The binder covers a patch of strands and neighbouring helices on a DUF1902 domain-containing protein from Rathayibacter. This surface mixes exposed backbone and nonpolar side chains with a few charged ones.

Target sequence: MTTRTLAAVAERDGRTWLVSIPELGTALRASTVSEVDTVARAAAAQLLDLPESEIELMTSVRVTPQAGPREPAVRRGAQRP

Starting binder, a 120-residue nanobody: QVQLVESGGGLVQAGGSLRLSCAASGSTSNILFMGWYRQAPGKQRELVAAISSGGGITYGDFVKGRFTISRGNAKNTVYLQMNSLSVEDTAVYYCAASIEEGGGIGKLYWGQGTQVTVSS

A model of the two together, with the target as the first chain:
């Protein structure tokens, strides 16, 4: 009945993802974006001493644009199969 | 060994502004995020603002645009600009840093805290 709702933030950092849960004061790395929810939920559960099923994450994914002439629209649009 | 040193707290009249600073020293090469938390007497500690190594920023809901977190160029210093302060902002403000020390969950370090008192 009672779930704990937490905000999580995922940001690409090189070839991994930095995942933070600021309300808990914790952060960790995930290897892929598909792992973000799993690692964040496990970390939150451990810190709160709750089952993972009682944790709800509201995850935001952020991508920092590259500066200068490498505008994202040019590079990402051009790589379509 | 990591130390966090806060500064900038004090007494201010309602409607006024303060700027808090926090510097991390020691083994700080892998800071995952830094942030500010506060605790008023009889209340639980709550997030004020945090900034990640990648620049992502999160504010507590009560901030409502009044506070701004920023980071120094070396990424081991953070600032909190607090505007439009009210009596309800009176608390001890703690700097915190999460630092990766060999994989897994980052280890959380806390400063000693700096008192902010807002008078009417």
């Amino acid at each position: 009945m009672t779930t704990r709702t937490l905000a999580a933030v995922a940001e690409r950092d090189g070839r991994t993802w930095l995942v933070s849960i600021p309300e808990l004061g914790t952060a960790l790395r995930a290897s892929t974006v598909s792992e973000v929810d799993t690692v964040a939920r496990a970390a939150a559960a451990q810190l709160l001493d709750l089952p993972e099923s009682e944790i709800e994450l509201m995850t935001s994914v952020r991508v920092t644009p590259q500066a200068g002439p490498r505008e994202p629209a040019v590079r990402r649009g051009a790589q379509r199969p | 060994q990591v130390q966090l040193v806060e500064s900038g707290g004090g007494l201010v009249q309602a409607g006024g502004s303060l700027r808090l600073s926090c510097a991390a020293s020691g083994s700080t090469s892998n800071i995952l995020f830094m942030g500010w938390y506060r605790q008023a007497p009889g209340k639980q500690r709550e997030l004020v603002a945090a900034i990640s190594s990648g620049g992502g920023i999160t504010y507590g809901d009560f901030v409502k645009g009044r506070f701004t977190i920023s980071r120094g160029n070396a990424k081991n210093t953070v600032y909190l600009q607090m505007n439009s302060l009210s009596v309800e902002d009176t608390a001890v403000y703690y700097c915190a840093a999460s630092i990766e020390e060999g994989g897994g969950i980052g280890k959380l370090y806390w400063g000693q805290g700096t008192q902010v008192t807002v008078s009417s």

Residues are numbered sequentially along each chain, without an antibody numbering scheme. The binder's CDR1 loop lies over target L18 and G25 to A27, CDR2 meets E11 and P22, and CDR3 reaches G25, A27, R29 and A43. Framework residues also touch target P22. All structures and effects on binding described here come from computation, not laboratory measurement. Each mutant is built on and compared with the baseline, the best design up to that point.

## Mutant 1: N30S and T58N

Set against the starting design, this mutant is predicted to bind about equally well, so the baseline stands. Binder N30 only grazes target R29, leaving little for serine to lose. N58 rests on target P22 as threonine does and adds a hydrogen bond to target R62, with no evident net benefit.

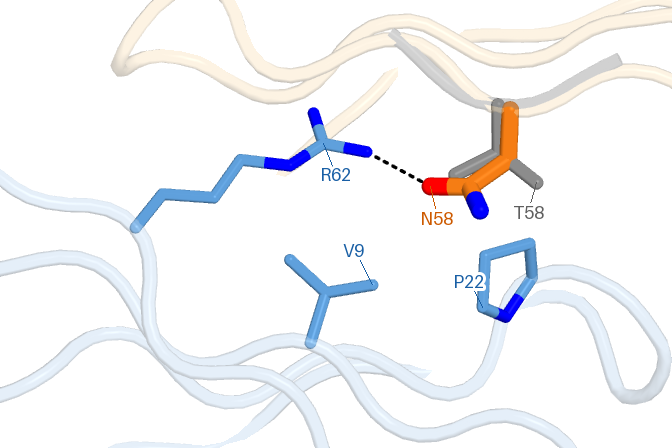
T58N beside target V9, P22 and R62, with the old side chain gray, the new one orange and target residues blue. These views use one predicted model apiece and draw its polar contacts as dashes; the text goes by what most predictions agree on, which may be fewer bonds.

## Mutant 2: G56H

The model suggests that G56H leaves affinity much higher, and this mutant becomes the baseline. The CDR2 glycine offers only a backbone hydrogen bond to target E11. Histidine lies against target V9, E11 and R62 and hydrogen-bonds to R62, probably covering surface that glycine leaves bare. Binder S98 also gains a hydrogen bond to the target A27 backbone.

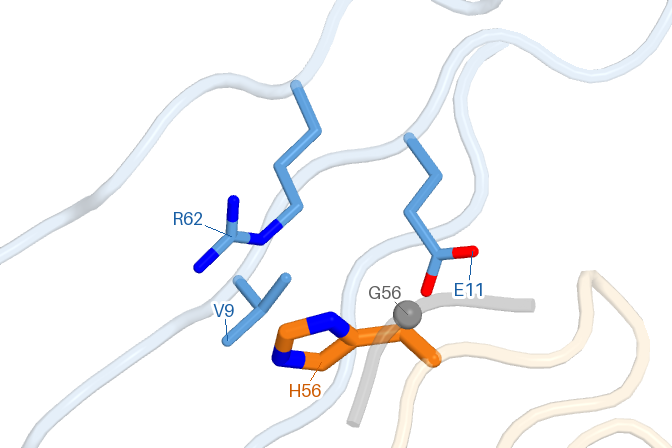
G56H with target V9, E11 and R62.

## Mutant 3: S98G and E100Q

With S98G and E100Q in CDR3, the binder is expected to bind far worse. The edits remove the hydroxyl that bonds to the target A27 backbone and the charge that pairs with target R29. Either loss could matter, but the mutant cannot be placed reliably on the target, so its contacts are unknown.

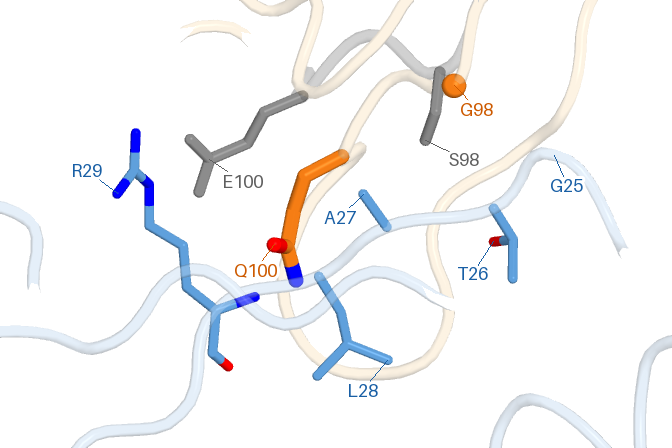
S98G and E100Q laid onto the baseline pose, beside target G25 to R29.

## Mutant 4: S53F and T58M

This pair is computed to bind much more weakly than the baseline. Both CDR2 side chains reach farther: F53 meets target D13 and L18, and M58 adds target A7 and V9 to the P22 contact. Binder Y37, however, loses its hydrogen bond to target G25. The added bulk may unsettle the fit, though neither edit can be singled out.

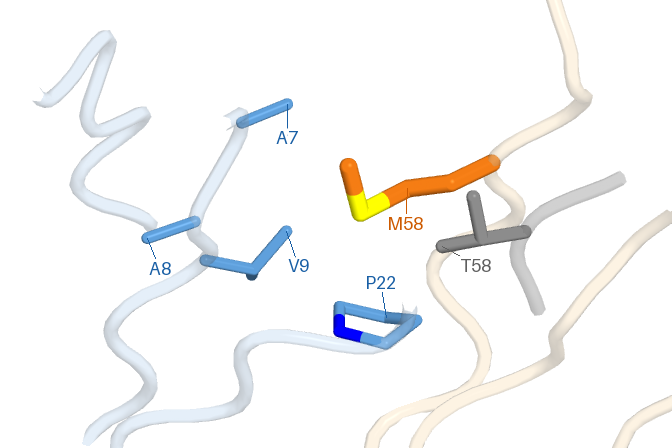
T58M with target A7, A8, V9 and P22.

## Mutant 5: G106L

Under G106L, predicted affinity goes down. Leucine trades a backbone hydrogen bond with target A27 for packing against A27 and L28. Its CDR3 neighbours S98 and L108 lose their packing on target A27 and L47, respectively, suggesting that the loop accommodates it poorly.

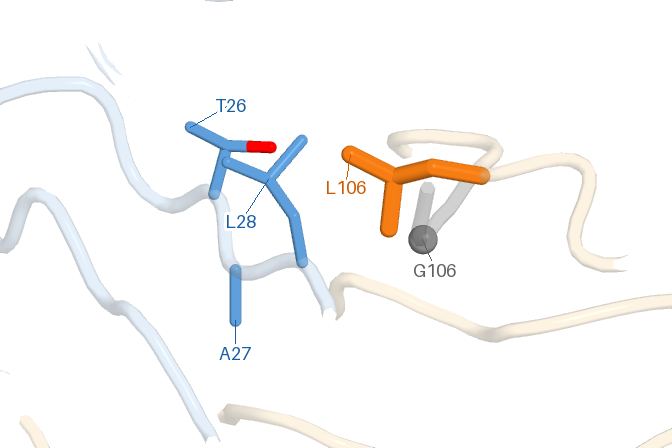
G106L with target T26, A27 and L28.

## Mutant 6: H56G and G104Q

Compared with the baseline, this mutant's modelled binding is far worse. Glycine at 56 gives up the contacts with target V9 and R62, while Q104 loses a backbone hydrogen bond to target R29. Given mutant 2, removing histidine could be enough to explain the drop.

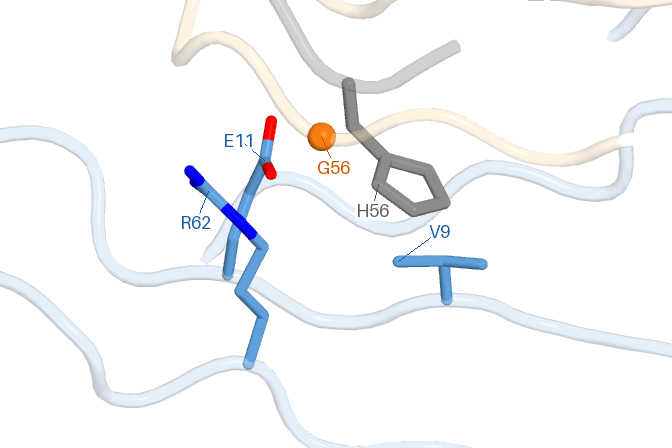
H56G with target V9, E11 and R62.

## Mutant 7: N30H and L108I

The model puts affinity lower with N30H and L108I. H30 makes no lasting contact, while I108 keeps leucine's contacts with target G25 and L47 and adds T26. Binder F33 and S98 both stop packing against target A27, which may explain the decline without showing which edit causes it.

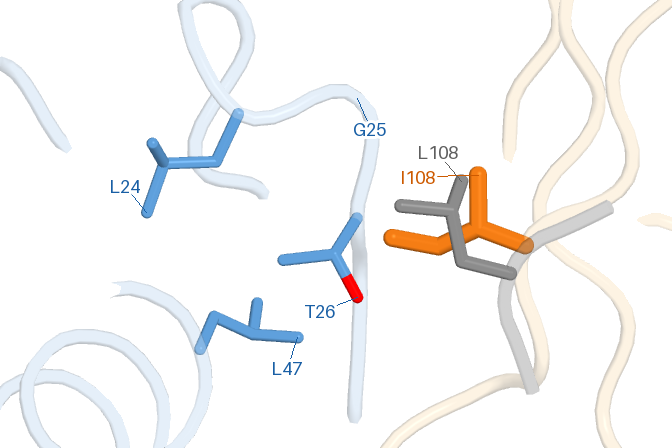
L108I with target L24, G25, T26 and L47.

## Mutant 8: S52K

With S52K in place, the binder is expected to bind worse. The CDR2 serine hydrogen-bonds to target E11. Lysine, despite its complementary charge, settles against target A27 instead, and the pose shifts. It is probably too long to engage the glutamate from this position.

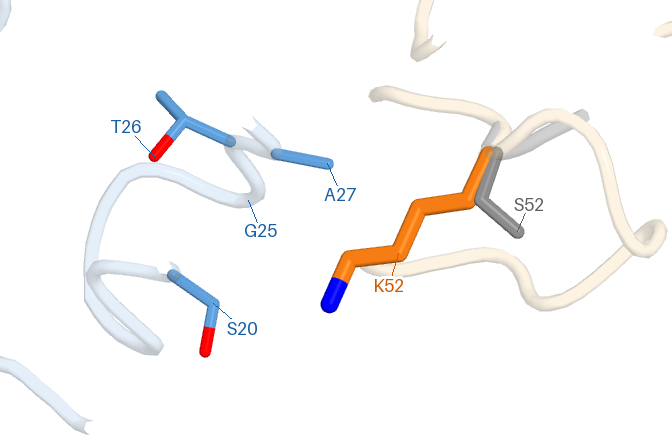
S52K near target S20 and G25 to A27, with the old binder laid onto the new pose.

## Mutant 9: G54N and G55K

This mutant is computed to bind about as strongly as the baseline and is not kept. Both CDR2 glycines only brush the target. N54 now leans on target E11 and hydrogen-bonds to the R12 backbone, while K55 finds no stable partner. The added contacts bring no clear gain.

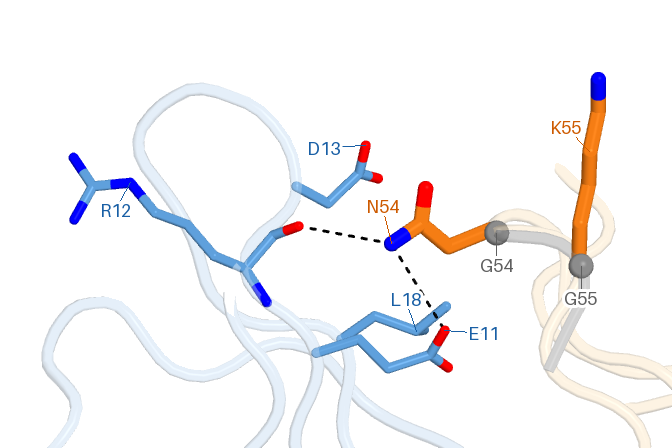
G54N and G55K with target E11, R12, D13 and L18.

## Mutant 10: H56A

Under H56A, predicted affinity falls sharply. Alanine scarcely reaches target V9 and E11 and loses R62 altogether. As with glycine, the residue appears too small to span the patch that histidine covers, and it has no polar side chain for the arginine.

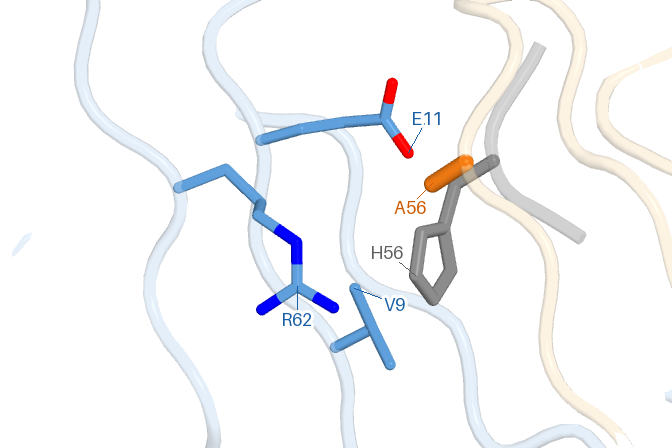
H56A with target V9, E11 and R62.

## Mutant 11: I105K

Against the baseline, I105K is predicted to bind far worse. Lysine keeps this CDR3 position's contact with target L28 and adds a hydrogen bond to Q46, but binder F33 loses target S20 and P22. Placing a charge beside a leucine may cost more than the new bond returns.

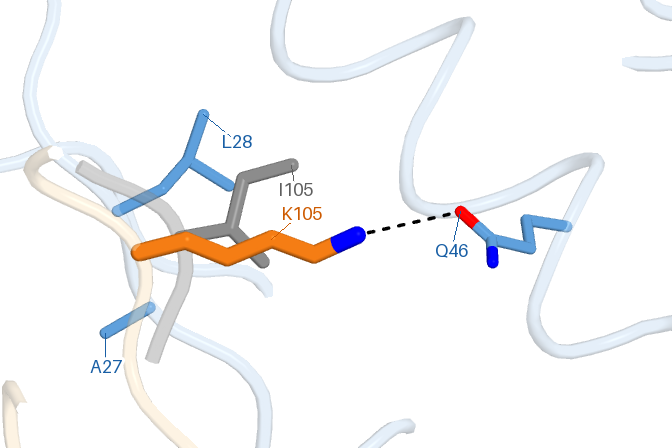
I105K with target A27, L28 and Q46.

## Mutant 12: E100W and G106F

The model suggests that these edits leave affinity much lower. W100 lies against target L28 and R29 but cannot form glutamate's salt bridge. F106 exchanges the backbone bond to target A27 for contacts with T26, A43 and L47, and the pose shifts. Lost charge and added bulk could both contribute.

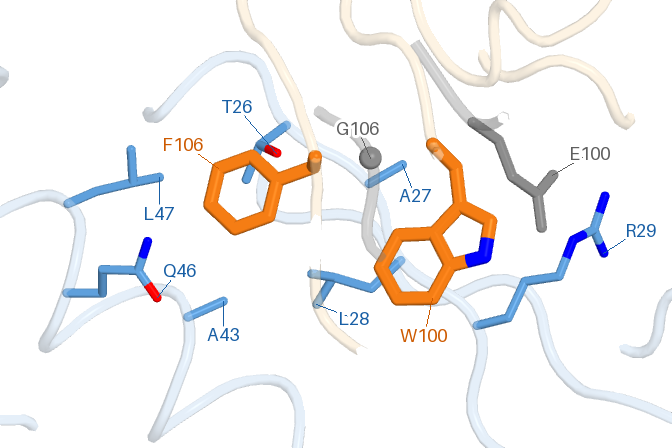
E100W and G106F with target T26 to R29, A43, Q46 and L47.

## Mutant 13: G104Q and G106S

With G104Q and G106S, the binder is expected to bind far worse. S106 keeps the backbone bond to target A27 and adds hydrogen bonds to T26 and A27. Yet Q104 loses its bond to target R29, and binder Y37 loses its bond to target G25. These losses may outweigh the gains, though each edit's share is unknown.

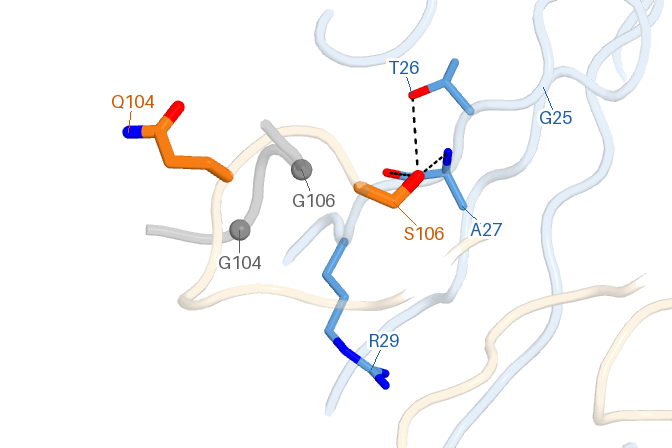
G104Q and G106S with target G25, T26, A27 and R29.

## Mutant 14: G104M

G104M is computed to bind about as strongly as the baseline, which stays unchanged. Methionine preserves the backbone hydrogen bond to target R29 and adds no contact. Position 104 therefore seems able to accept a side chain, although this one brings no advantage.

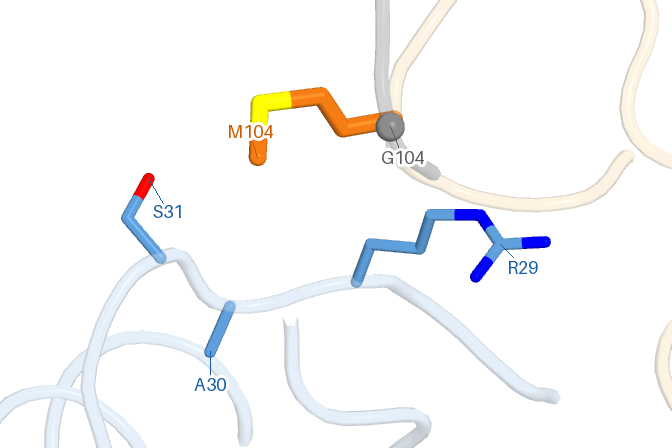
G104M with target R29, A30 and S31.

## Mutant 15: F33Q and S52T

Under F33Q and S52T, predicted affinity goes up, and both join H56 in the baseline. In CDR1, phenylalanine rests on target S20, P22, G25 and A27, whereas glutamine hydrogen-bonds to S20 and the G25 backbone. T52 keeps serine's bond to target E11. Glutamine may better satisfy these polar groups, but neither edit is tested alone.

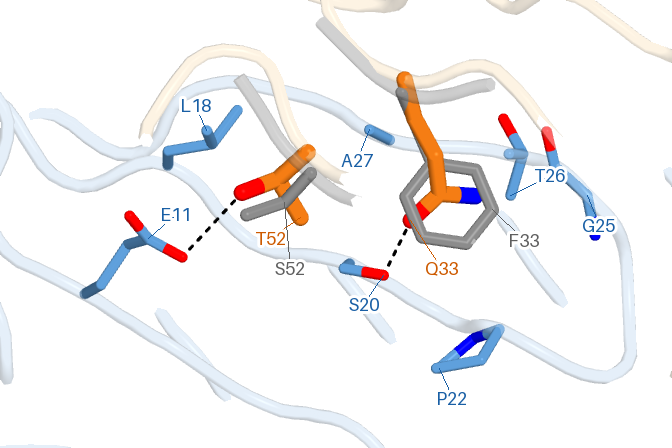
F33Q and S52T with target E11, L18, S20, P22 and G25 to A27.

## Mutant 16: G106N

Compared with the new baseline, G106N has better modelled binding and is carried forward. Asparagine packs against target L28 in place of glycine's backbone bond to A27. Binder Q33 gains contact with target A27, while G104 loses its bond to target R29. Leucine also reaches L28 but fares worse, so a smaller, polar side chain may fit better, although the two baselines differ.

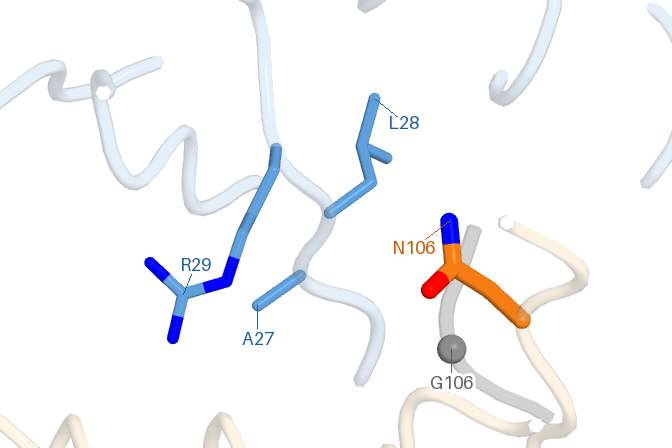
G106N with target A27, L28 and R29.

## Mutant 17: T58L

The model puts affinity far lower with T58L. Threonine sits against target P22, whereas leucine only skims S20 and P22, and binder Q33 loses its bond to the target G25 backbone. A larger nonpolar residue seems to fit poorly here, consistent with the paired results for asparagine and methionine.

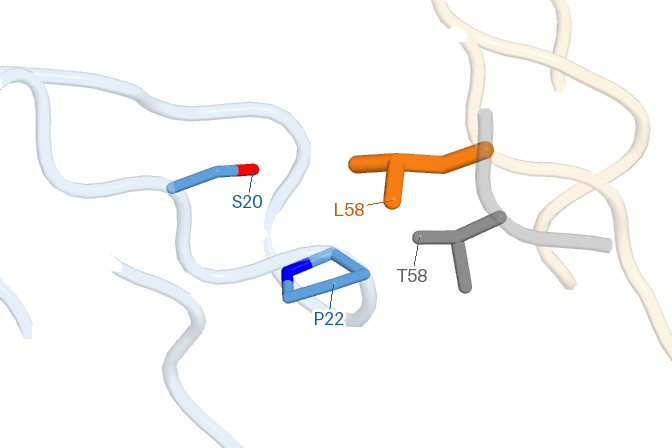
T58L with target S20 and P22.

## The resulting design

The best design overall is mutant 16, which carries F33Q, S52T, G56H and G106N and is predicted to bind far better than the start.

Final sequence: QVQLVESGGGLVQAGGSLRLSCAASGSTSNILQMGWYRQAPGKQRELVAAITSGGHITYGDFVKGRFTISRGNAKNTVYLQMNSLSVEDTAVYYCAASIEEGGGINKLYWGQGTQVTVSS

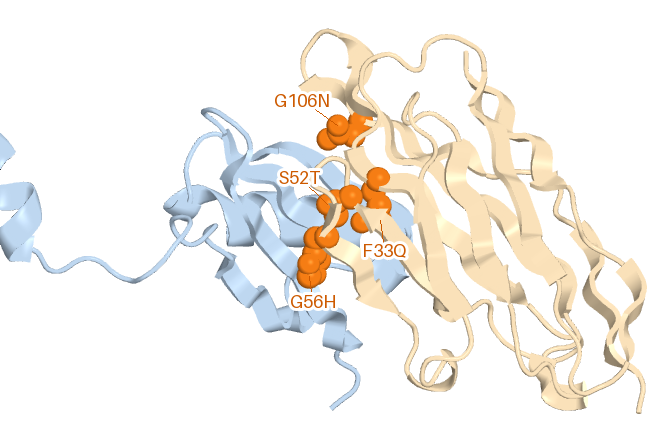
The whole final complex, with the target pale blue, the binder pale orange and side chains that differ from the start as orange spheres.

The predictions most clearly favor histidine at binder position 56, covering target V9 and R62. Nearby, they favor a small hydroxyl side chain at 52 for target E11 and a compact polar residue at 58 against target P22. Glutamine at 33, tested only with T52, supplies hydrogen bonds to target S20 and G25. Binder L32, Y37 and L47 complete this side of the interface but are never varied.

In CDR3, the favored design keeps S98 on the target A27 backbone, E100 paired with target R29 and L108 against target G25 and L47, although evidence for each comes only from paired edits. Isoleucine is preferred to lysine at 105, and asparagine at 106 suits the space beside target L28.

The predictions argue against shrinking binder residue 56, placing lysine at 52 or 105, and putting large nonpolar side chains at 58 or 106. Positions 30, 54, 55 and 104 tolerate some change without gain. Extra contacts alone are a poor guide on this surface, since several mutants that gain them at the edited site lose others across the interface.